Q: What is the target, and where does the antibody meet it?

Target sequence: MALPAVGASASLDKTITEQDIELFGQVSLDKNPVHFDEAYAKNTRFGGRIAHGMISAGLISAVIGTQVPGPGSIYLSQSLKFRAPVRIGDTVTATVTVTAVREDKPIVTLETVAKNQAGEVLVTGEAVILVDG

Starting antibody Fv: VH: QVQLVESGPALVKPTQTLTLTCSFSGFSLSDPSLGVSWIRQPPGKALEWLALIEANDEKHYSSSLKTRLTISKDTSKSQVVLTMTNMDPVDTATYYCARVLFSKYRFGAYLDLWGRGTLVTVSS VL: QPVLTQPPSASGTPGQRVTISCSGSSSDDDDDDISWYQQVPGTAPKLLIYGDDKRPSGVPDRFSGSKSATSASLAISGLQSEDEADYYCAAHDPISDNEFVFGGGTKLTVL

Backbone model:
Amino acid sequence: MALPAVGASASLDKTITEQDIELFGQVSLDKNPVHFDEAYAKNTRFGGRIAHGMISAGLISAVIGTQVPGPGSIYLSQSLKFRAPVRIGDTVTATVTVTAVREDKPIVTLETVAKNQAGEVLVTGEAVILVDG
Amino acid sequence: QVQLVESGPALVKPTQTLTLTCSFSGFSLSDPSLGVSWIRQPPGKALEWLALIEANDEKHYSSSLKTRLTISKDTSKSQVVLTMTNMDPVDTATYYCARVLFSKYRFGAYLDLWGRGTLVTVSS
Amino acid sequence: QPVLTQPPSASGTPGQRVTISCSGSSSDDDDDDISWYQQVPGTAPKLLIYGDDKRPSGVPDRFSGSKSATSASLAISGLQSEDEADYYCAAHDPISDNEFVFGGGTKLTVL
Repeated sequence: MALPAVGASASLDKTITEQDIELFGQVSLDKNPVHFDEAYAKNTRFGGRIAHGMISAGLISAVIGTQVPGPGSIYLSQSLKFRAPVRIGDTVTATVTVTAVREDKPIVTLETVAKNQAGEVLVTGEAVILVDG
Repeated sequence: QVQLVESGPALVKPTQTLTLTCSFSGFSLSDPSLGVSWIRQPPGKALEWLALIEANDEKHYSSSLKTRLTISKDTSKSQVVLTMTNMDPVDTATYYCARVLFSKYRFGAYLDLWGRGTLVTVSS
Repeated sequence: QPVLTQPPSASGTPGQRVTISCSGSSSDDDDDDISWYQQVPGTAPKLLIYGDDKRPSGVPDRFSGSKSATSASLAISGLQSEDEADYYCAAHDPISDNEFVFGGGTKLTVL
């Protein structure tokens, strides 16, 4: 199976719902009231509830695992820098782009980014992936 | 109307401690989206960021000056105070306080309103 | 901690478009939130642009900001004599050692 070429890219879109936040809170145990309690969140600098930033990282993982490199991808590392909050109703586009492929091992480096429907950057980062078989 | 006014001594001798007060009106540091920052400008030179205090009392200092700086606030008096120790003639500058506004749309901030500044001369 | 580099001067004639650049020397400039300030000689700085490209109320639309992967820019179209001032970019990054960093400033002359 061929490794992806440098410059190979893939994306997916997801509109974030209240149910997504509920489910992520259940699976992650992240019950921070900024994600669930509107009265609490209104008194923060955000002025209202925000989604878990890690949901966007999950979408990046989905692109990697299902598209580029796709099935057989094994995460070795992922860096994340959170740039903007995600709100209920936002559409998040996760995009990954291959920046390097090692000559000696099936190890792929990708630039990873998520943006909202207005083009605002939500999270940036880098993934290092071992492509298994 | 939102205003910030700097006050403090116009003349300070070398080695003394400078204390500057920013008195503001038209907003409150009970608002979690706001803060106050101090910036200085030596005559004819560029702006230099000094310190910032957030509504939640988080404090941030210029890395090169942090051992000499202390920032504090009194929310009930609408004041922010900067203390700078061991003054030297190179510290001669106009000192500004400015309101910090933290964006709801990005993890970022900017200085949306500035005081008129106060000139502090450090001389024997 | 990035050093923000601006040209020390710029010039134009009335009606022209002038661009002032701002670039960092360390990590990716795309990671920083950029704002721009105008300082007319003898006065306090005034916010012109925040969030890379957003204009506060009361700032004319002939002032615009943009940011690329390598630098940020302030553009002034329809240049007017009252635009003669010093212009500073600033980066905000709460992770860095210095939460705010200013550029060295650009003196704009209207010829």

A: It is a bacterial enoyl-CoA hydratase. The site consists mostly of loops, around R45, F46, the stretch from K81 to R87, and E120. All structures and binding effects here come from calculation rather than experiment. H: and L: mark the antibody's heavy and light chains, each numbered sequentially, and target residues have no prefix.

Q: What do H:D31E and H:K104E do?

A: They bring a large predicted loss. H:D31 has no steady contact, while H:K104 makes a backbone hydrogen bond to R87. The variant cannot be placed reliably, so its contacts are unknown.

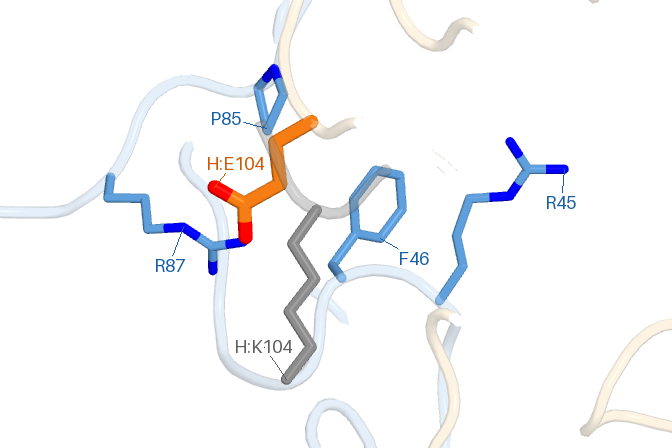
H:K104E near R45, F46, P85 and R87, with the old side chain gray, the new one orange and target residues blue. In every panel, a dashed line is a polar contact in that particular model; a bond that most other predictions lack is treated as absent in the text.

Q: And H:F102Y with L:D30K?

A: The pair is predicted to be harmless, without displacing the incumbent, the best design so far. Either aromatic ring rests against R45. The lysine trades a backbone hydrogen bond to R83 for a salt bridge with E111.

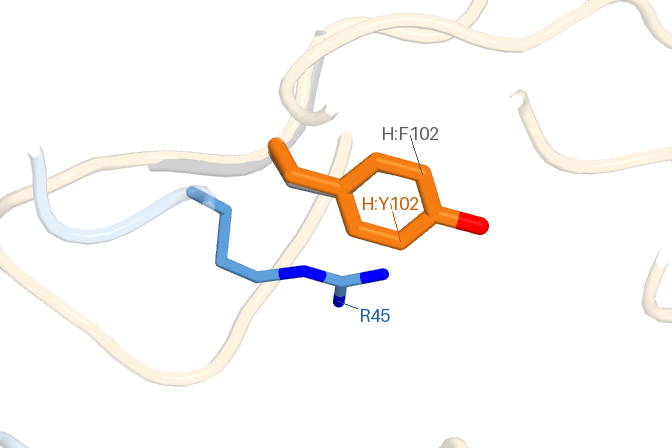
H:F102Y beside R45.

Q: What about H:F107L with L:D93E?

A: The calculation strongly disfavors it and finds no dependable pose. H:F107, in CDR-H3, nestles against F46, F82, R83, A84 and P85, pairing backbones with R83. Leucine may fill that space poorly, though the swap at noncontacting L:D93 could contribute.

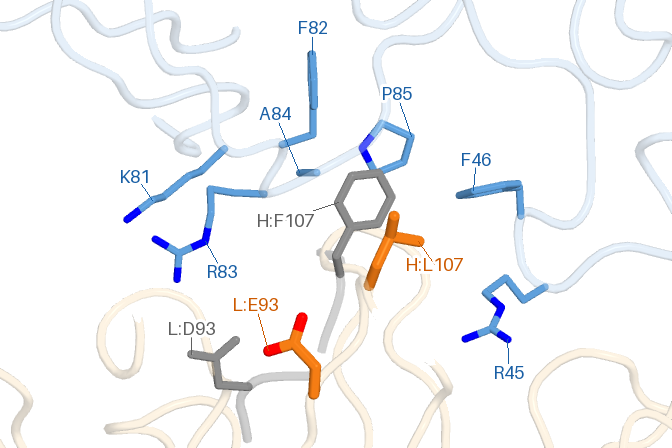
H:F107L and L:D93E with R45, F46 and K81 through P85.

Q: H:P32T with H:R106P?

A: These are predicted to be very damaging, leaving the placement uncertain. In the incumbent, H:P32 touches T44 and H:R106 forms a salt bridge with E120. Proline removes that charge and may distort CDR-H3.

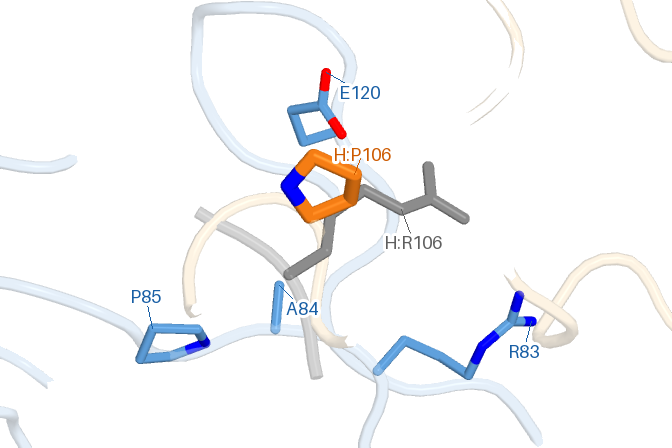
H:R106P, overlaid on the earlier pose, with R83, A84, P85 and E120.

Q: How do H:S33D and L:I95Q fare?

A: They are predicted to impair binding severely. H:S33 lies against R45, and L:I95 grazes K81. An acid near arginine looks attractive, and without a trustworthy new pose the loss goes unexplained.

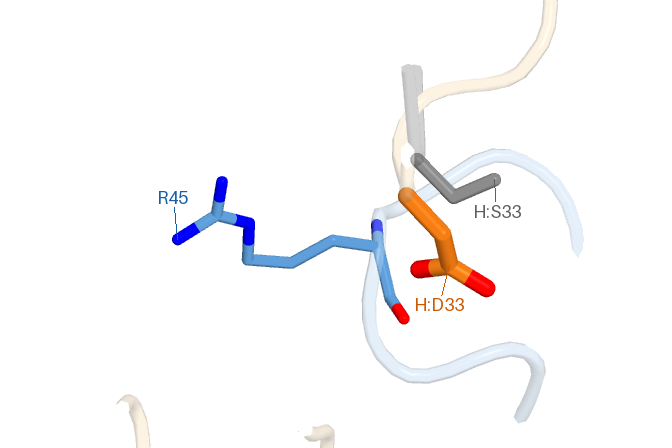
H:S33D beside R45.

Q: Suppose H:P32R, L:D31N and L:K54F come together?

A: The predicted loss is large, and no clear pose emerges. The light-chain swaps remove the charges pairing L:D31 with R83 and L:K54 with E120, a plausible cause. Arginine also replaces the compact proline against T44.

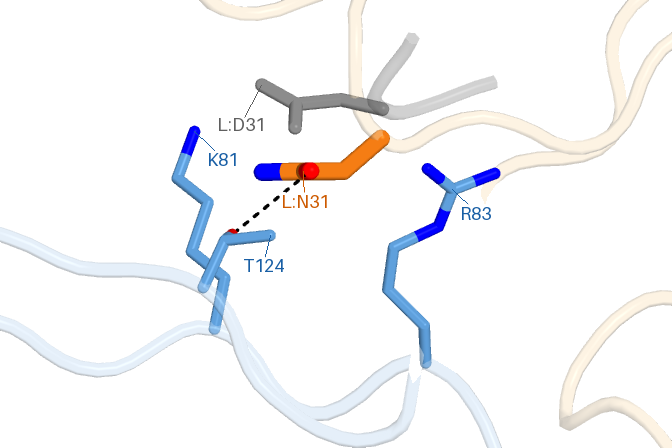
L:D31N with K81, R83 and T124.

Q: H:F107I with L:D30T?

A: This is predicted to be very harmful, with the new contacts unresolved. L:D30 makes a backbone hydrogen bond to R83 beforehand, but lysine there appears tolerated. Suspicion falls more on isoleucine, which is hydrophobic but lacks phenylalanine's flat face.

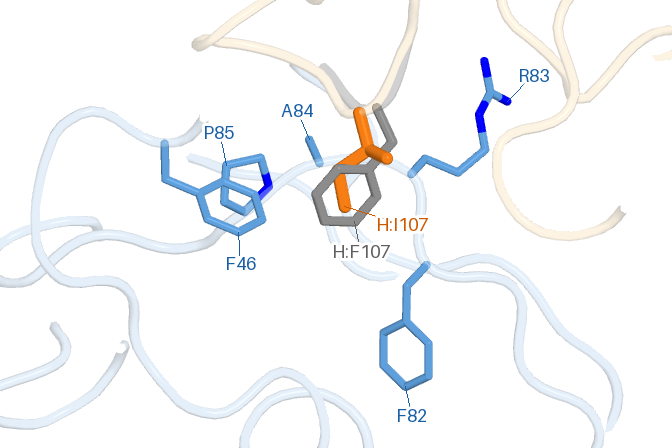
H:F107I with F46 and F82 through P85.

Q: What of H:S33A, H:R106E and L:D32G?

A: They are heavily disfavored by the calculation, which cannot position the variant. Glutamate might relieve H:R106's repulsion with R83, but would face acidic E120. The other swaps trim side chains that touch R45 and skim R83, respectively.

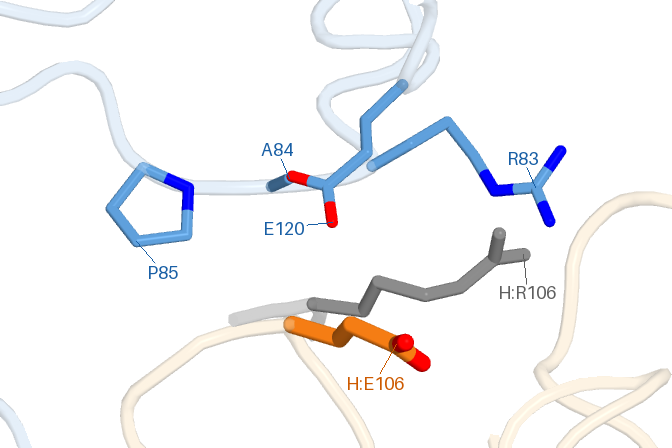
H:R106E with R83, A84, P85 and E120.

Q: And H:F107L with L:D30S and L:D31Y?

A: A large predicted loss follows, with no reliable arrangement. The central ring disappears along with two CDR-L1 acids that contact R83, so both packing and charge attraction may suffer.

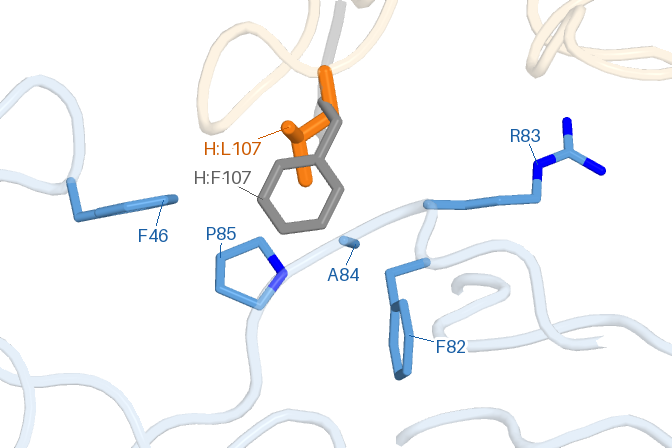
H:F107L with F46 and F82 through P85.

Q: H:E54V with H:Y105A?

A: These are predicted to impair binding, though less drastically. Valine cannot keep H:E54's salt bridge with R45, and alanine removes a ring that brushes A84 and P85. Where this variant sits is unclear.

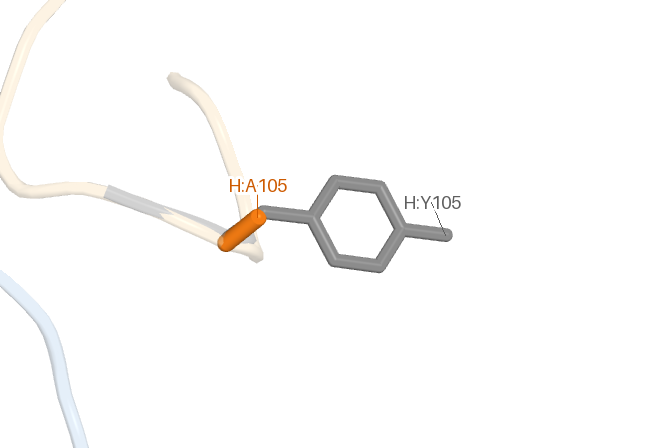
H:Y105A, with no target residue near enough to draw.

Q: H:E54W with H:H60S?

A: That gives a predicted gain and becomes the incumbent. In CDR-H2, tryptophan lies against R45 while H:E58 takes over the salt bridge, so the arginine plausibly benefits from both a broad ring and a countercharge. L:D31 loses its backbone hydrogen bond to R83. Neither H:H60 nor its replacement makes steady contact, but that swap's share is not isolated.

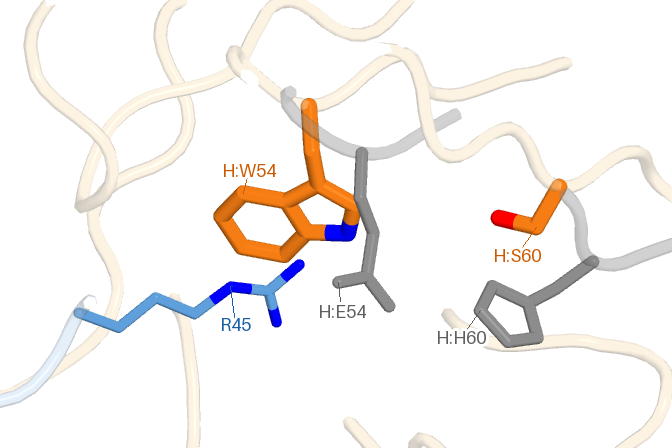
H:E54W and H:H60S with R45.

Q: On that background, what do H:L101E and H:K104E do?

A: They are predicted to be highly damaging, and the pose becomes uncertain. H:L101 has no stable contact, while H:K104 has its backbone bond to R87. Two new acids might unsettle CDR-H3, although neither is examined alone.

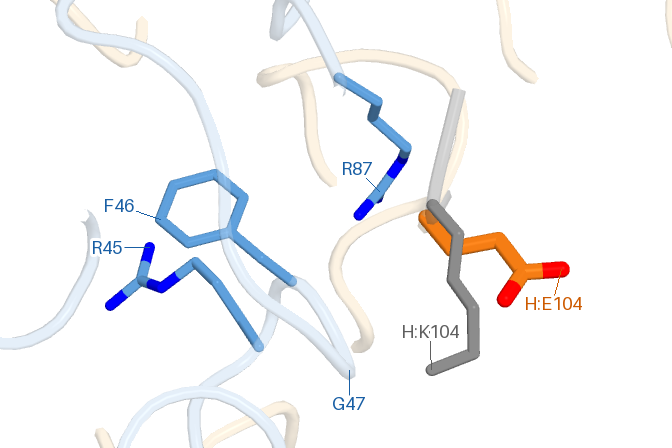
H:K104E with R45, F46, G47 and R87.

Q: H:R106G with L:D52T?

A: The calculation strongly disfavors them, yielding no convincing complex. Glycine gives up arginine's packing and salt bridge with E120 and may loosen the loop. L:D52 has no steady contact to lose.

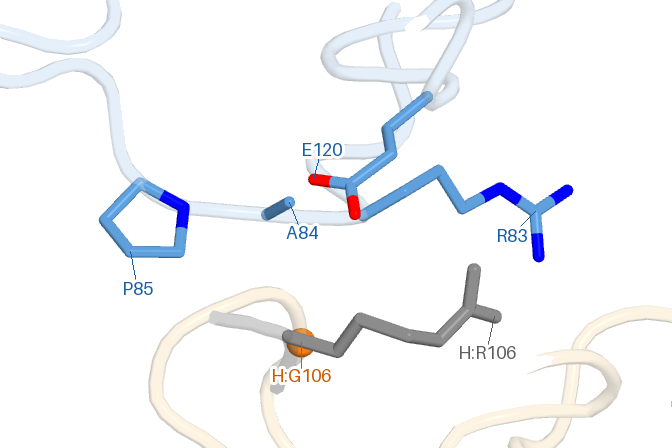
H:R106G with R83, A84, P85 and E120.

Q: How about H:F102Y, L:D31E and L:D52N?

A: The result is a large predicted loss, with no settled placement. L:D31 now forms a salt bridge with K81, where a longer acid may fit badly. Tyrosine beside R45 appears tolerated earlier, but its neighbors have changed, and an indirect effect of L:D52N is possible.

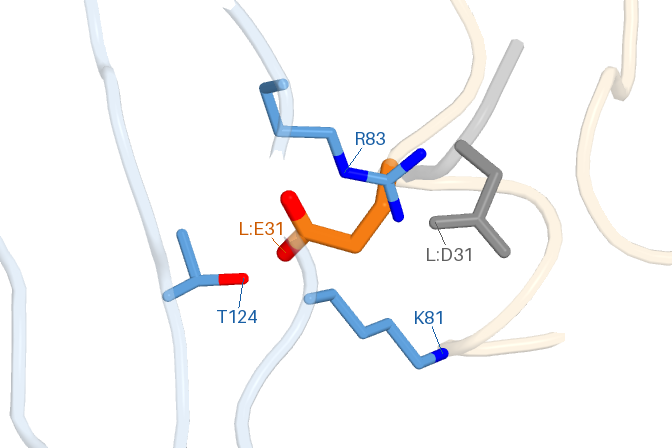
L:D31E with K81, R83 and T124.

Q: H:S33T, H:A55S and H:Y105I?

A: Together they are predicted to improve binding, and all carry forward. H:S33 only grazes R45 in the incumbent, whereas threonine sits against it, perhaps thanks to its extra methyl. H:I105 lightly touches E120 as well as A84 and P85, and H:S55, like the alanine, makes no steady contact.

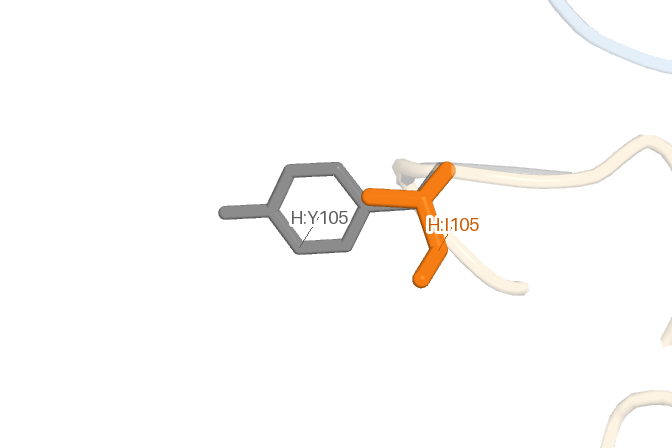
H:Y105I, with no target residue within drawing range.

Q: L:P56A with L:I95S?

A: The pair is predicted to be tolerated, and the incumbent stays. Neither position holds a steady target contact before or after.

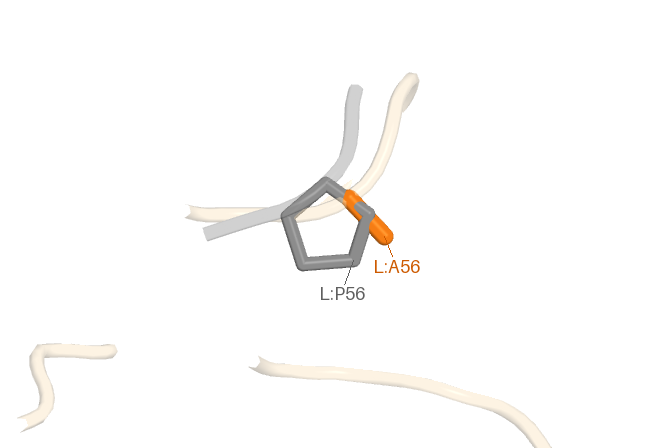
L:P56A, with no target residue close enough to show.

Q: H:G108S with L:D30G?

A: This variant is favored by the calculation and is kept. L:D30's backbone bond to R83 goes, and neither new residue steadily contacts the target. However, L:D33 gains a salt bridge with R83, while H:R106 settles against R83 and hydrogen-bonds to the V121 backbone. Removing one glycine and adding another may let the loops adjust.

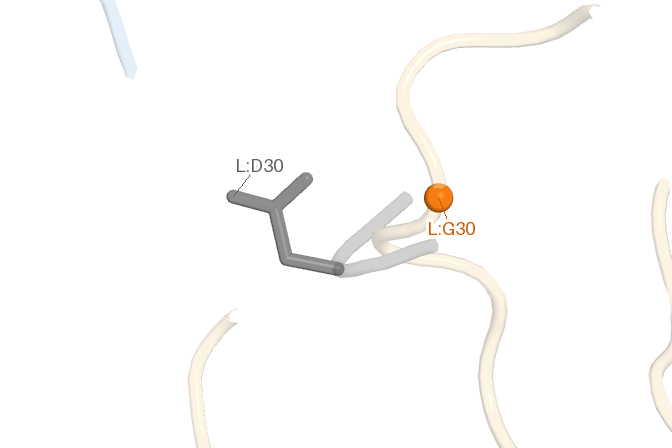
L:D30G, with the old binder overlaid on the new pose and no target residue near enough to draw.

Q: Which design comes out best?

A: The one carrying H:S33T, H:E54W, H:A55S, H:H60S, H:Y105I, H:G108S and L:D30G. It shows a large predicted gain over the start, with moderate confidence in its modelled interface.

Its sequence: VH: QVQLVESGPALVKPTQTLTLTCSFSGFSLSDPTLGVSWIRQPPGKALEWLALIWSNDEKSYSSSLKTRLTISKDTSKSQVVLTMTNMDPVDTATYYCARVLFSKIRFSAYLDLWGRGTLVTVSS VL: QPVLTQPPSASGTPGQRVTISCSGSSSDDGDDDISWYQQVPGTAPKLLIYGDDKRPSGVPDRFSGSKSATSASLAISGLQSEDEADYYCAAHDPISDNEFVFGGGTKLTVL

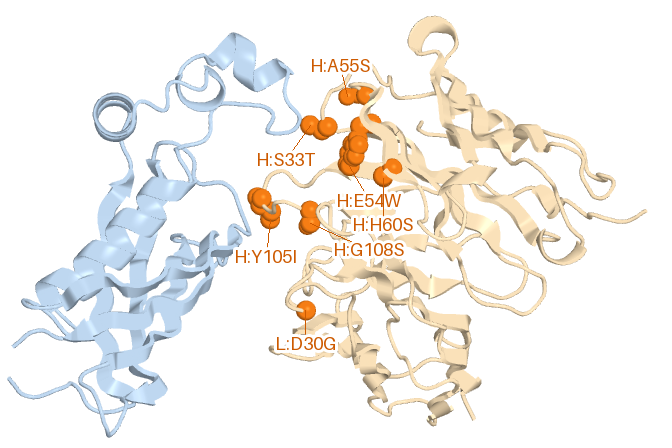
The final complex, with the target pale blue, the binder pale orange and changed side chains as orange spheres.

Q: What does this target want from a binder?

A: The predictions favor surrounding R45 with aromatic H:W54 and H:F102, compact H:T33 and acidic H:E58, while H:P32 meets N43 and T44. They favor a flat ring at H:F107 against F46 and F82 through P85. Aspartates L:D29, L:D31 and L:D33 suit K81 and R83, and basic H:R106 and L:K54 suit E120.

Variants that make H:F107 aliphatic, replace H:R106, H:P32 or L:D31, or put acids at H:K104 or H:T33 are all disfavored. Those swaps always come with others, so each warning is an inference.